Designing a minibinder against a nucleoid-associated protein

The target was a nucleoid-associated protein from a Thermotogota bacterium.

Target sequence: MAKKIKGFGGKSWGGGSGKGSSQINLQMAKVQQMLLEFEEKRQALEESFAERTVEVSVGGGVLKLTATLTYELKDIEVMDEDLAEDWETFKDLLIAGVNQVMQEVTRSREEAYEQLQSEISPNLPGIM

Starting binder sequence: MNKKEKMTIAKLLFKLYYIFRKQAKKLLKEYRKKGDKEKAKEIKKQMKNFYEYHQKKMRKLKQ

All structures and binding outcomes described here were predicted from models of the target with the binder, and none was measured.

Trial 1. The starting design, serving as the template, was given K4R/L13Y. Both positions lay in the binder's first helix, where K4 formed salt bridges with target E110 and E114, and L13 rested against target F38. With K4R/L13Y in place, the binder was predicted to outperform the template. R4 kept the same salt bridges. Y13 still met F38, but also reached target L35 and E39 and hydrogen-bonded to target E39 and R42. Tyrosine plausibly suited this border between greasy and charged surface, offering a ring to one and a hydroxyl to the other. Because the replacements came together, neither could take sole credit. The variant became the template.

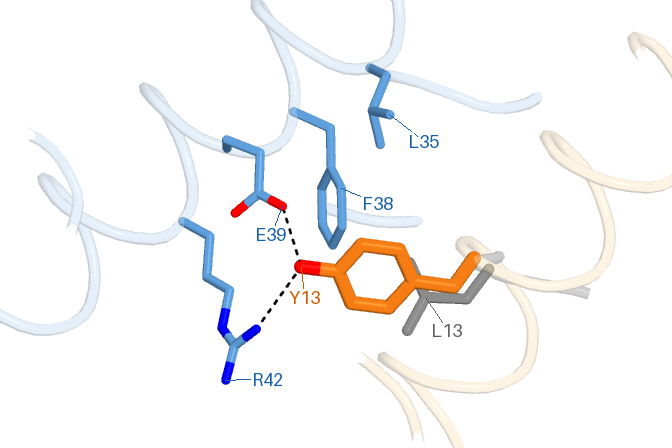
L13Y beside target L35, F38, E39 and R42, with the old side chain in gray, the new one in orange and the target's residues in blue. Only one of the repeated predictions is pictured each time, with dashes for its possible hydrogen bonds; the text goes by what most predictions agree on, which may be fewer bonds.

Trial 2. The replacement T8G removed a first-helix side chain that lay against target Y113, E114 and Q117. Given T8G, the binder was expected to bind the target far worse. G8 only grazed Q117, and binder R4 lost its salt bridge to E114, although binder K15 gained a hydrogen bond to target S121. Glycine leaves a gap in the packing and makes a helix more flexible, and either effect could have contributed. The template was kept.

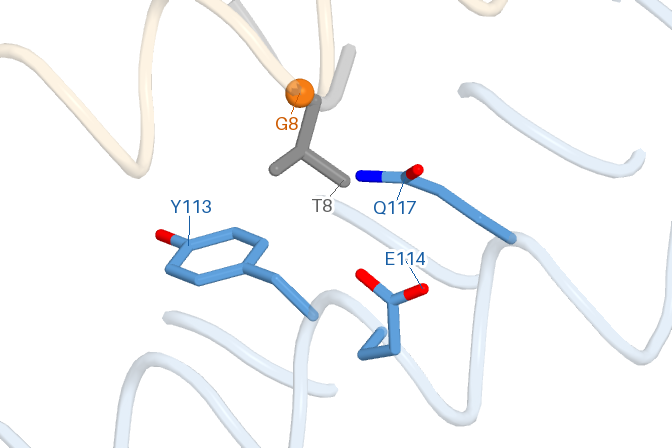
T8G with target Y113, E114 and Q117.

Trial 3. L12V shortened a hydrophobic residue one helical turn further along, which had touched target F38 and I120. The L12V variant was compared with the template, and its predicted binding was far better. V12 kept F38 and exchanged I120 for target Q117. Elsewhere, binder K11 met target M128, and binder I43 met target M28. The smaller side chain may have let the helix settle more comfortably, but the contacts alone did not explain so large a gain. This variant became the template.

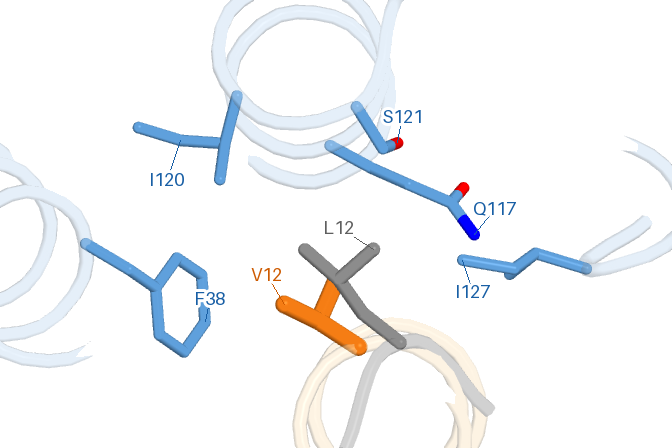
L12V with target F38, Q117, I120, S121 and I127.

Trial 4. K15M changed a first-helix lysine that lay against target L124 and I127 and hydrogen-bonded to the backbone of target P125. With K15M in place, the binder roughly matched the template in the predictions. M15 retained only L124, while binder I19 picked up I127. Methionine resembles the hydrocarbon stem of lysine without its charged tip, so the result suggested that the charge and hydrogen bond were dispensable. The replacement was not carried forward.

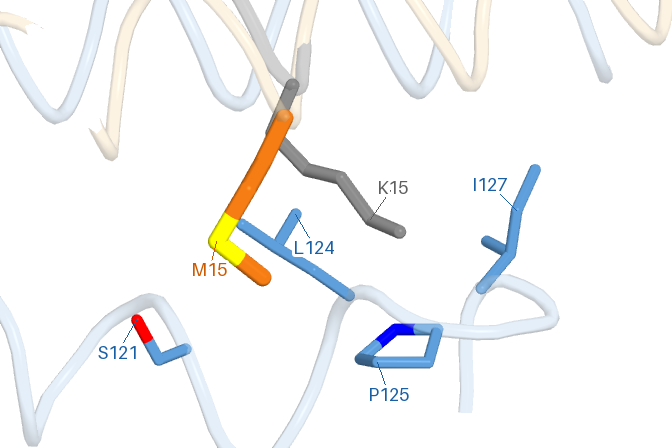
K15M with target S121, L124, P125 and I127.

Trial 5. K26N altered a residue late in the first helix that had no persistent contact with the target. A binder carrying K26N was expected to bind about as well as the template. N26 also stayed clear of the target, which probably explained the indifference. The contact between binder K11 and target M128 disappeared, as it had in trial 4, at no evident cost. The template stayed as it was.

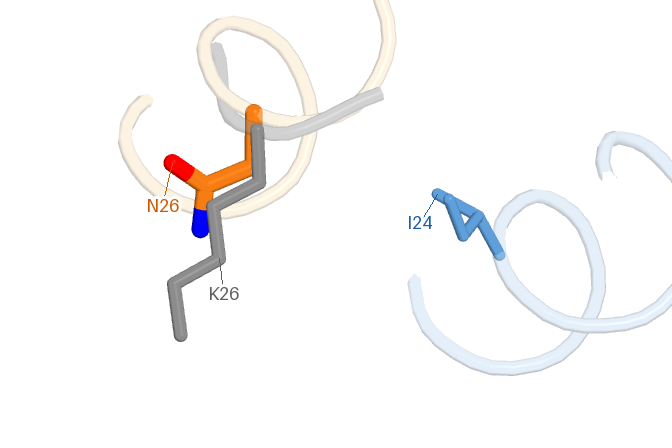
K26N with target I24.

Trial 6. E5K/K39V changed both binder helices. E5, in the first, sat against target R109, E110 and Y113 and formed a salt bridge with R109. K39, in the second, only brushed target G16 and S17. When the variant was assessed against the template, its predicted binding was far worse. The model could not place this binder with confidence, so no new contacts could be read. Putting a positive charge beside R109 would turn attraction into repulsion, making E5K the likelier cause, but K39V was never tested separately and could not be excluded. Both were discarded.

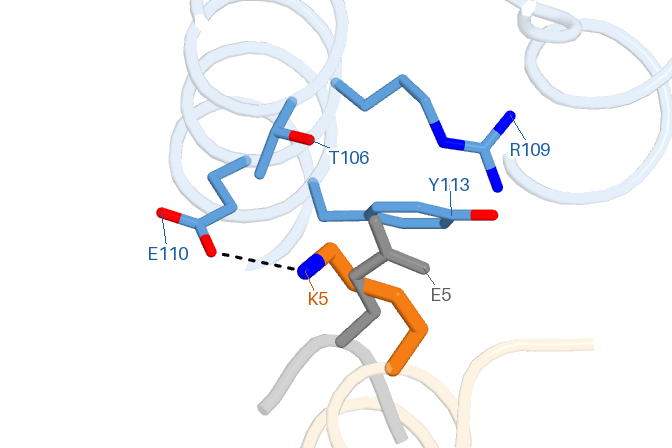
E5K with target T106, R109, E110 and Y113.

Trial 7. Y53R replaced a second-helix tyrosine that touched target L35 and hydrogen-bonded to target E39. With Y53R in place, the modelled binder performed about as well as the template. R53 made no lasting contact, even with the acidic E39 nearby, and the binder also lost contacts from I43 to target M28 and from Q46 to target W13. These second-helix interactions apparently contributed little. The template was retained.

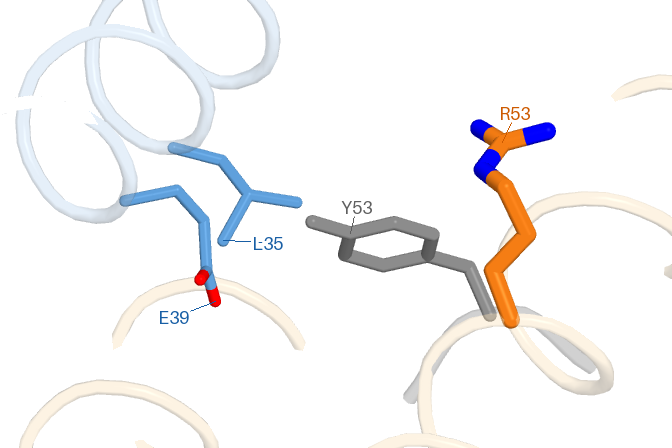
Y53R with target L35 and E39.

Trial 8. K11D/A24S changed two first-helix residues: K11 touched target M128, and A24 touched target M28. Given this pair, the binder was predicted to bind essentially no differently. D11 left M128 and hydrogen-bonded to target Q117, while S24, still small, stayed against M28. Both positions seemed tolerant, though opposing effects could have cancelled. Neither replacement was kept.

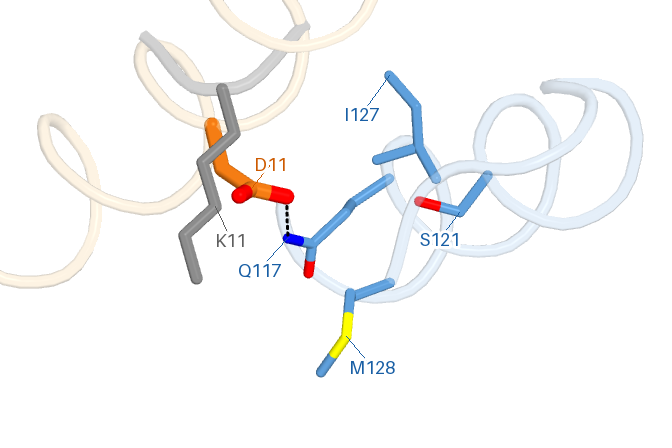
K11D with target Q117, S121, I127 and M128.

Trial 9. R4K/I9T acted on the early part of the first helix. R4 formed salt bridges with target E110 and E114, and I9 nestled against target F38, R42 and Y113. Set against the template, the variant was judged worse in predicted binding. K4 kept a salt bridge only with E114, and T9 lost Y113. Binder T8 also lost contact with E114, and binder Y13 lost its hydrogen bond to R42. A smaller, polar threonine may have been a poor partner for the aromatic rings, but its effect could not be separated from that of R4K. The template stood.

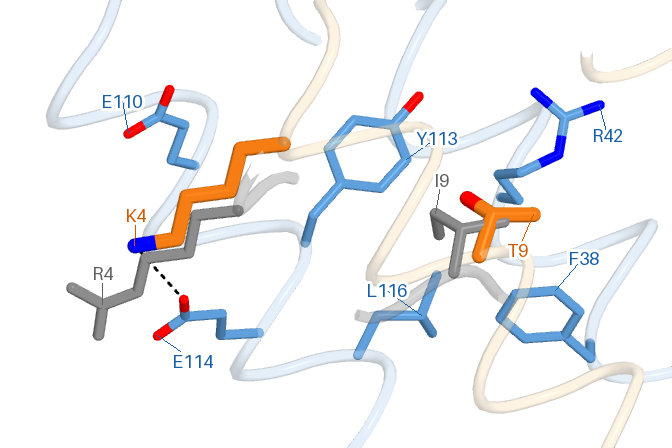
I9T and R4K with target F38, R42, E110, Y113, E114 and L116.

Trial 10. Q23L replaced a first-helix glutamine that rested against target Q27. With Q23L in place, the binder was computed to outperform the template. L23 kept Q27 and added target I24 and M28. Binder K26 also came against I24, while binder I43 gave up M28. The likely reason was that leucine covered a hydrophobic patch that the polar amide had left unused. The variant became the template.

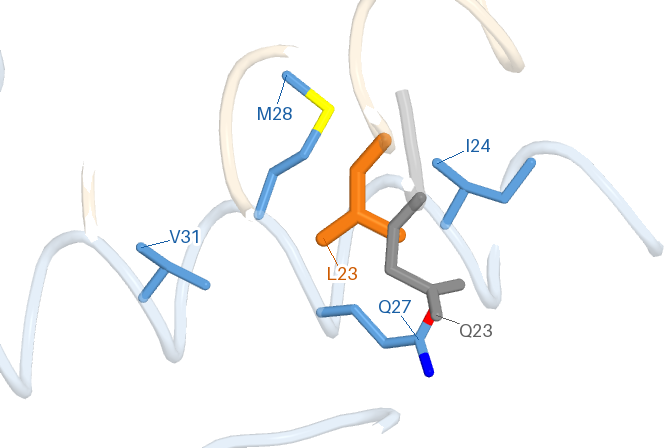
Q23L with target I24, Q27, M28 and V31.

Trial 11. L27R changed the binder residue one turn further on, which lay against target S21 and I24. Given L27R, the binder was expected to bind much as before. R27 preserved those contacts and added hydrogen bonds to target S21 and N25, while binder Y31 no longer leaned on S21. Exposed hydrogen bonds often gain little because they replace bonds to water, which may have been the case here. The replacement was dropped.

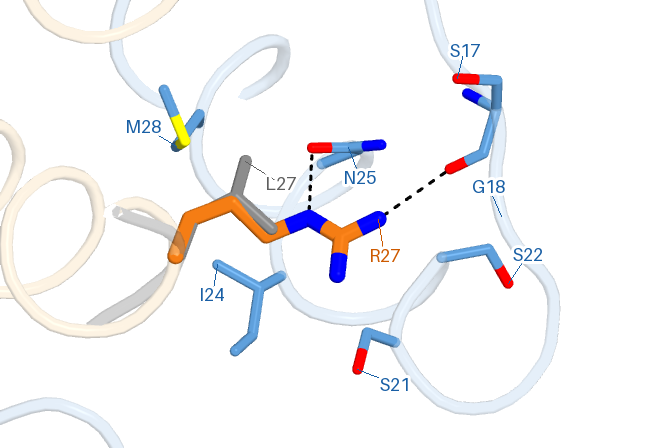
L27R with target S17, G18, S21, S22, I24, N25 and M28.

Trial 12. F50Y added a hydroxyl to a second-helix ring that touched target F8 and L35. The F50Y variant was weighed against the template, and its predicted binding was about equivalent. Y50 kept F8 but lost L35, and the hydroxyl found no hydrogen-bond partner on the target. Either aromatic ring seemed adequate beside F8. The template was unchanged.

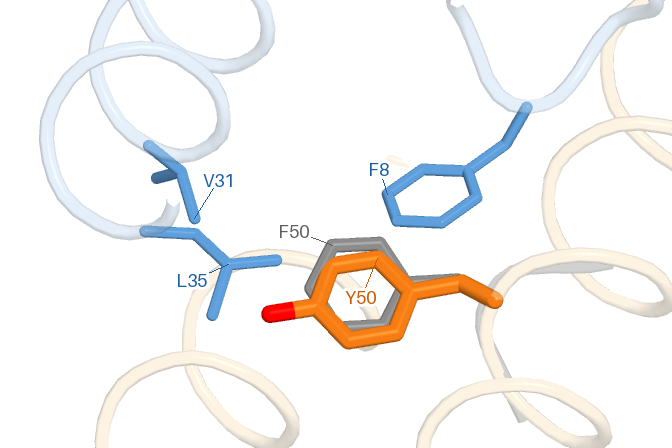
F50Y with target F8, V31 and L35.

Trial 13. Y31M replaced a tyrosine toward the end of the first helix that touched target S21 and hydrogen-bonded to target N25. With Y31M in place, the binder was predicted to roughly match the template. M31 only skimmed S21, and the hydrogen bond was gone. As in trial 11, polar bonding to this part of the target appeared to count for little. The replacement was not adopted.

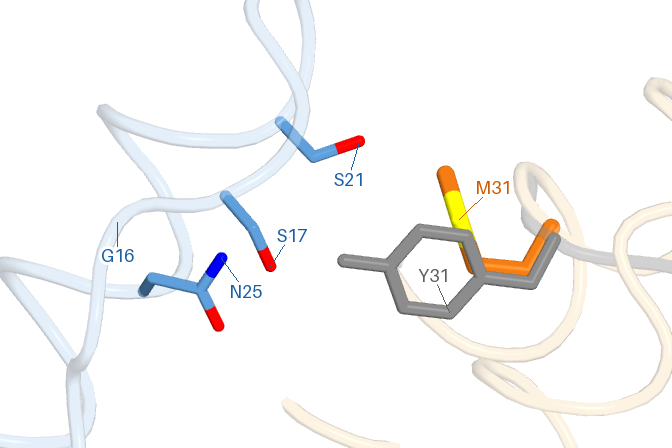
Y31M with target G16, S17, S21 and N25.

Trial 14. K15M/E30I replaced two charged first-helix residues with hydrophobic ones. In this template K15 touched target L124, and E30 hydrogen-bonded to both the side chain and the backbone of target S21. Given both replacements, the binder was expected to bind about the same. M15 lay against target S121 and L124, and I30 rested on S21 without hydrogen bonds. Since K15M alone had been neutral in an earlier template, E30I was probably neutral too. Neither was carried forward.

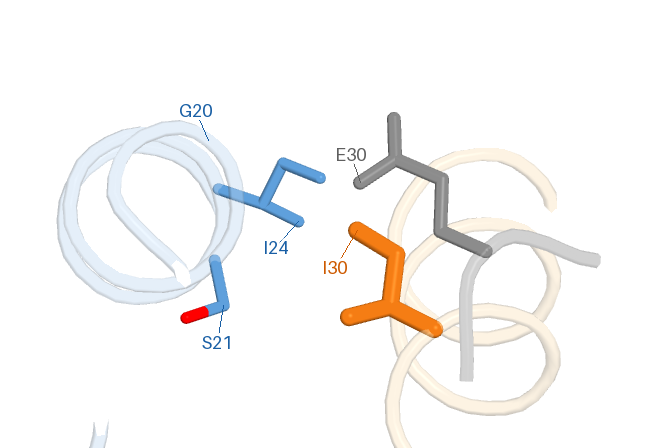
E30I with target G20, S21 and I24.

Trial 15. R4K/T8M changed the binder arginine that paired with target E110 and E114 and the threonine that lay against target Y113, E114 and Q117. Compared with the template, the variant was judged worse in modelled binding. K4 held both salt bridges, but M8 lost Q117, and binder M1 lost target Y113. Together with T8G, this suggested that position 8 suited a compact side chain better than a long one or none. However, R4K was also present in trial 9 and might have contributed to both declines. The template was kept.

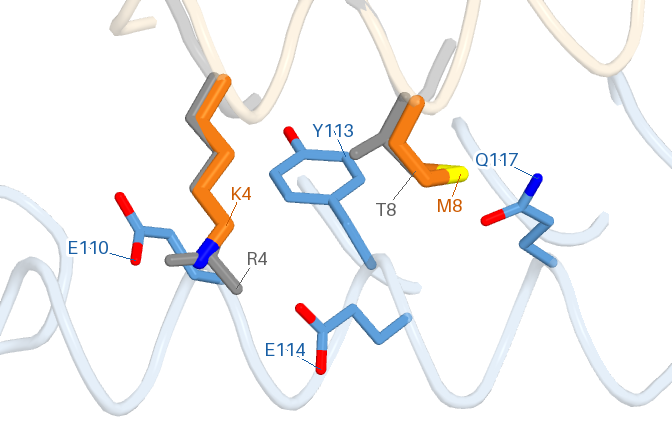
T8M and R4K with target E110, Y113, E114 and Q117.

Trial 16. I9V trimmed a methyl group from the binder residue lying against target F38, R42 and Y113. With I9V in place, the binder was predicted to perform about level with the template. V9 retained all those partners, although binder Y53 lost its hydrogen bond to target E39. Valine has nearly the shape of threonine, so if I9T did harm in trial 9, polarity was a likelier cause than size. The replacement was not kept.

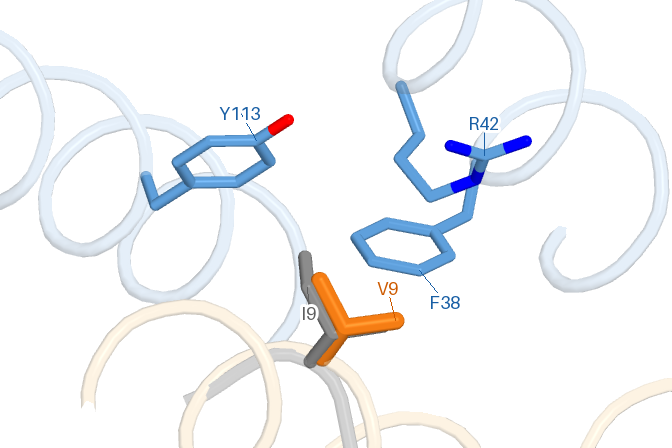
I9V with target F38, R42 and Y113.

The best design overall was the template established in trial 10, carrying K4R/L12V/L13Y/Q23L. Its interface was modelled with confidence, and its predicted binding was far better than that of the starting design.

Final binder sequence: MNKREKMTIAKVYFKLYYIFRKLAKKLLKEYRKKGDKEKAKEIKKQMKNFYEYHQKKMRKLKQ

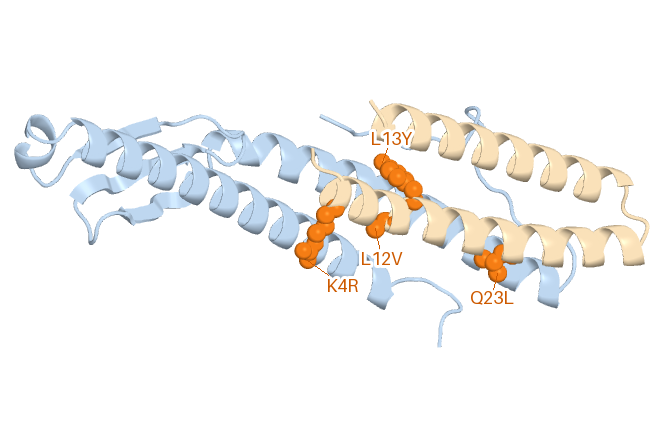
The whole final complex, with the target in pale blue, the binder in pale orange and the side chains that differ from the start as orange spheres.

The predictions favored a binder whose first helix carried most of the interface. Around target F38 and Y113, they favored compact side chains: threonine at binder position 8, isoleucine or valine at 9, and valine rather than leucine at 12. Leucine at 23 suited the hydrophobic patch of target I24 and M28. Binder L16, I19 and F20 supplied hydrophobic contact in between, though they were never varied. The preferred designs also had arginine at 4 facing target E110 and E114, glutamate at 5 facing target R109, and tyrosine at 13 reaching target E39 and R42, but these preferences rested on paired replacements.

The clearest thing to avoid was glycine at binder position 8. Lysine at 4 or 5, methionine at 8, threonine at 9 and valine at 39 were suspect, with less certain blame. Changes at binder positions 11, 15, 24, 26, 27, 30, 31, 50 and 53 made little predicted difference. Overall, the models favored well-fitted packing and complementary charge along the first helix over extra hydrogen bonds at the edges.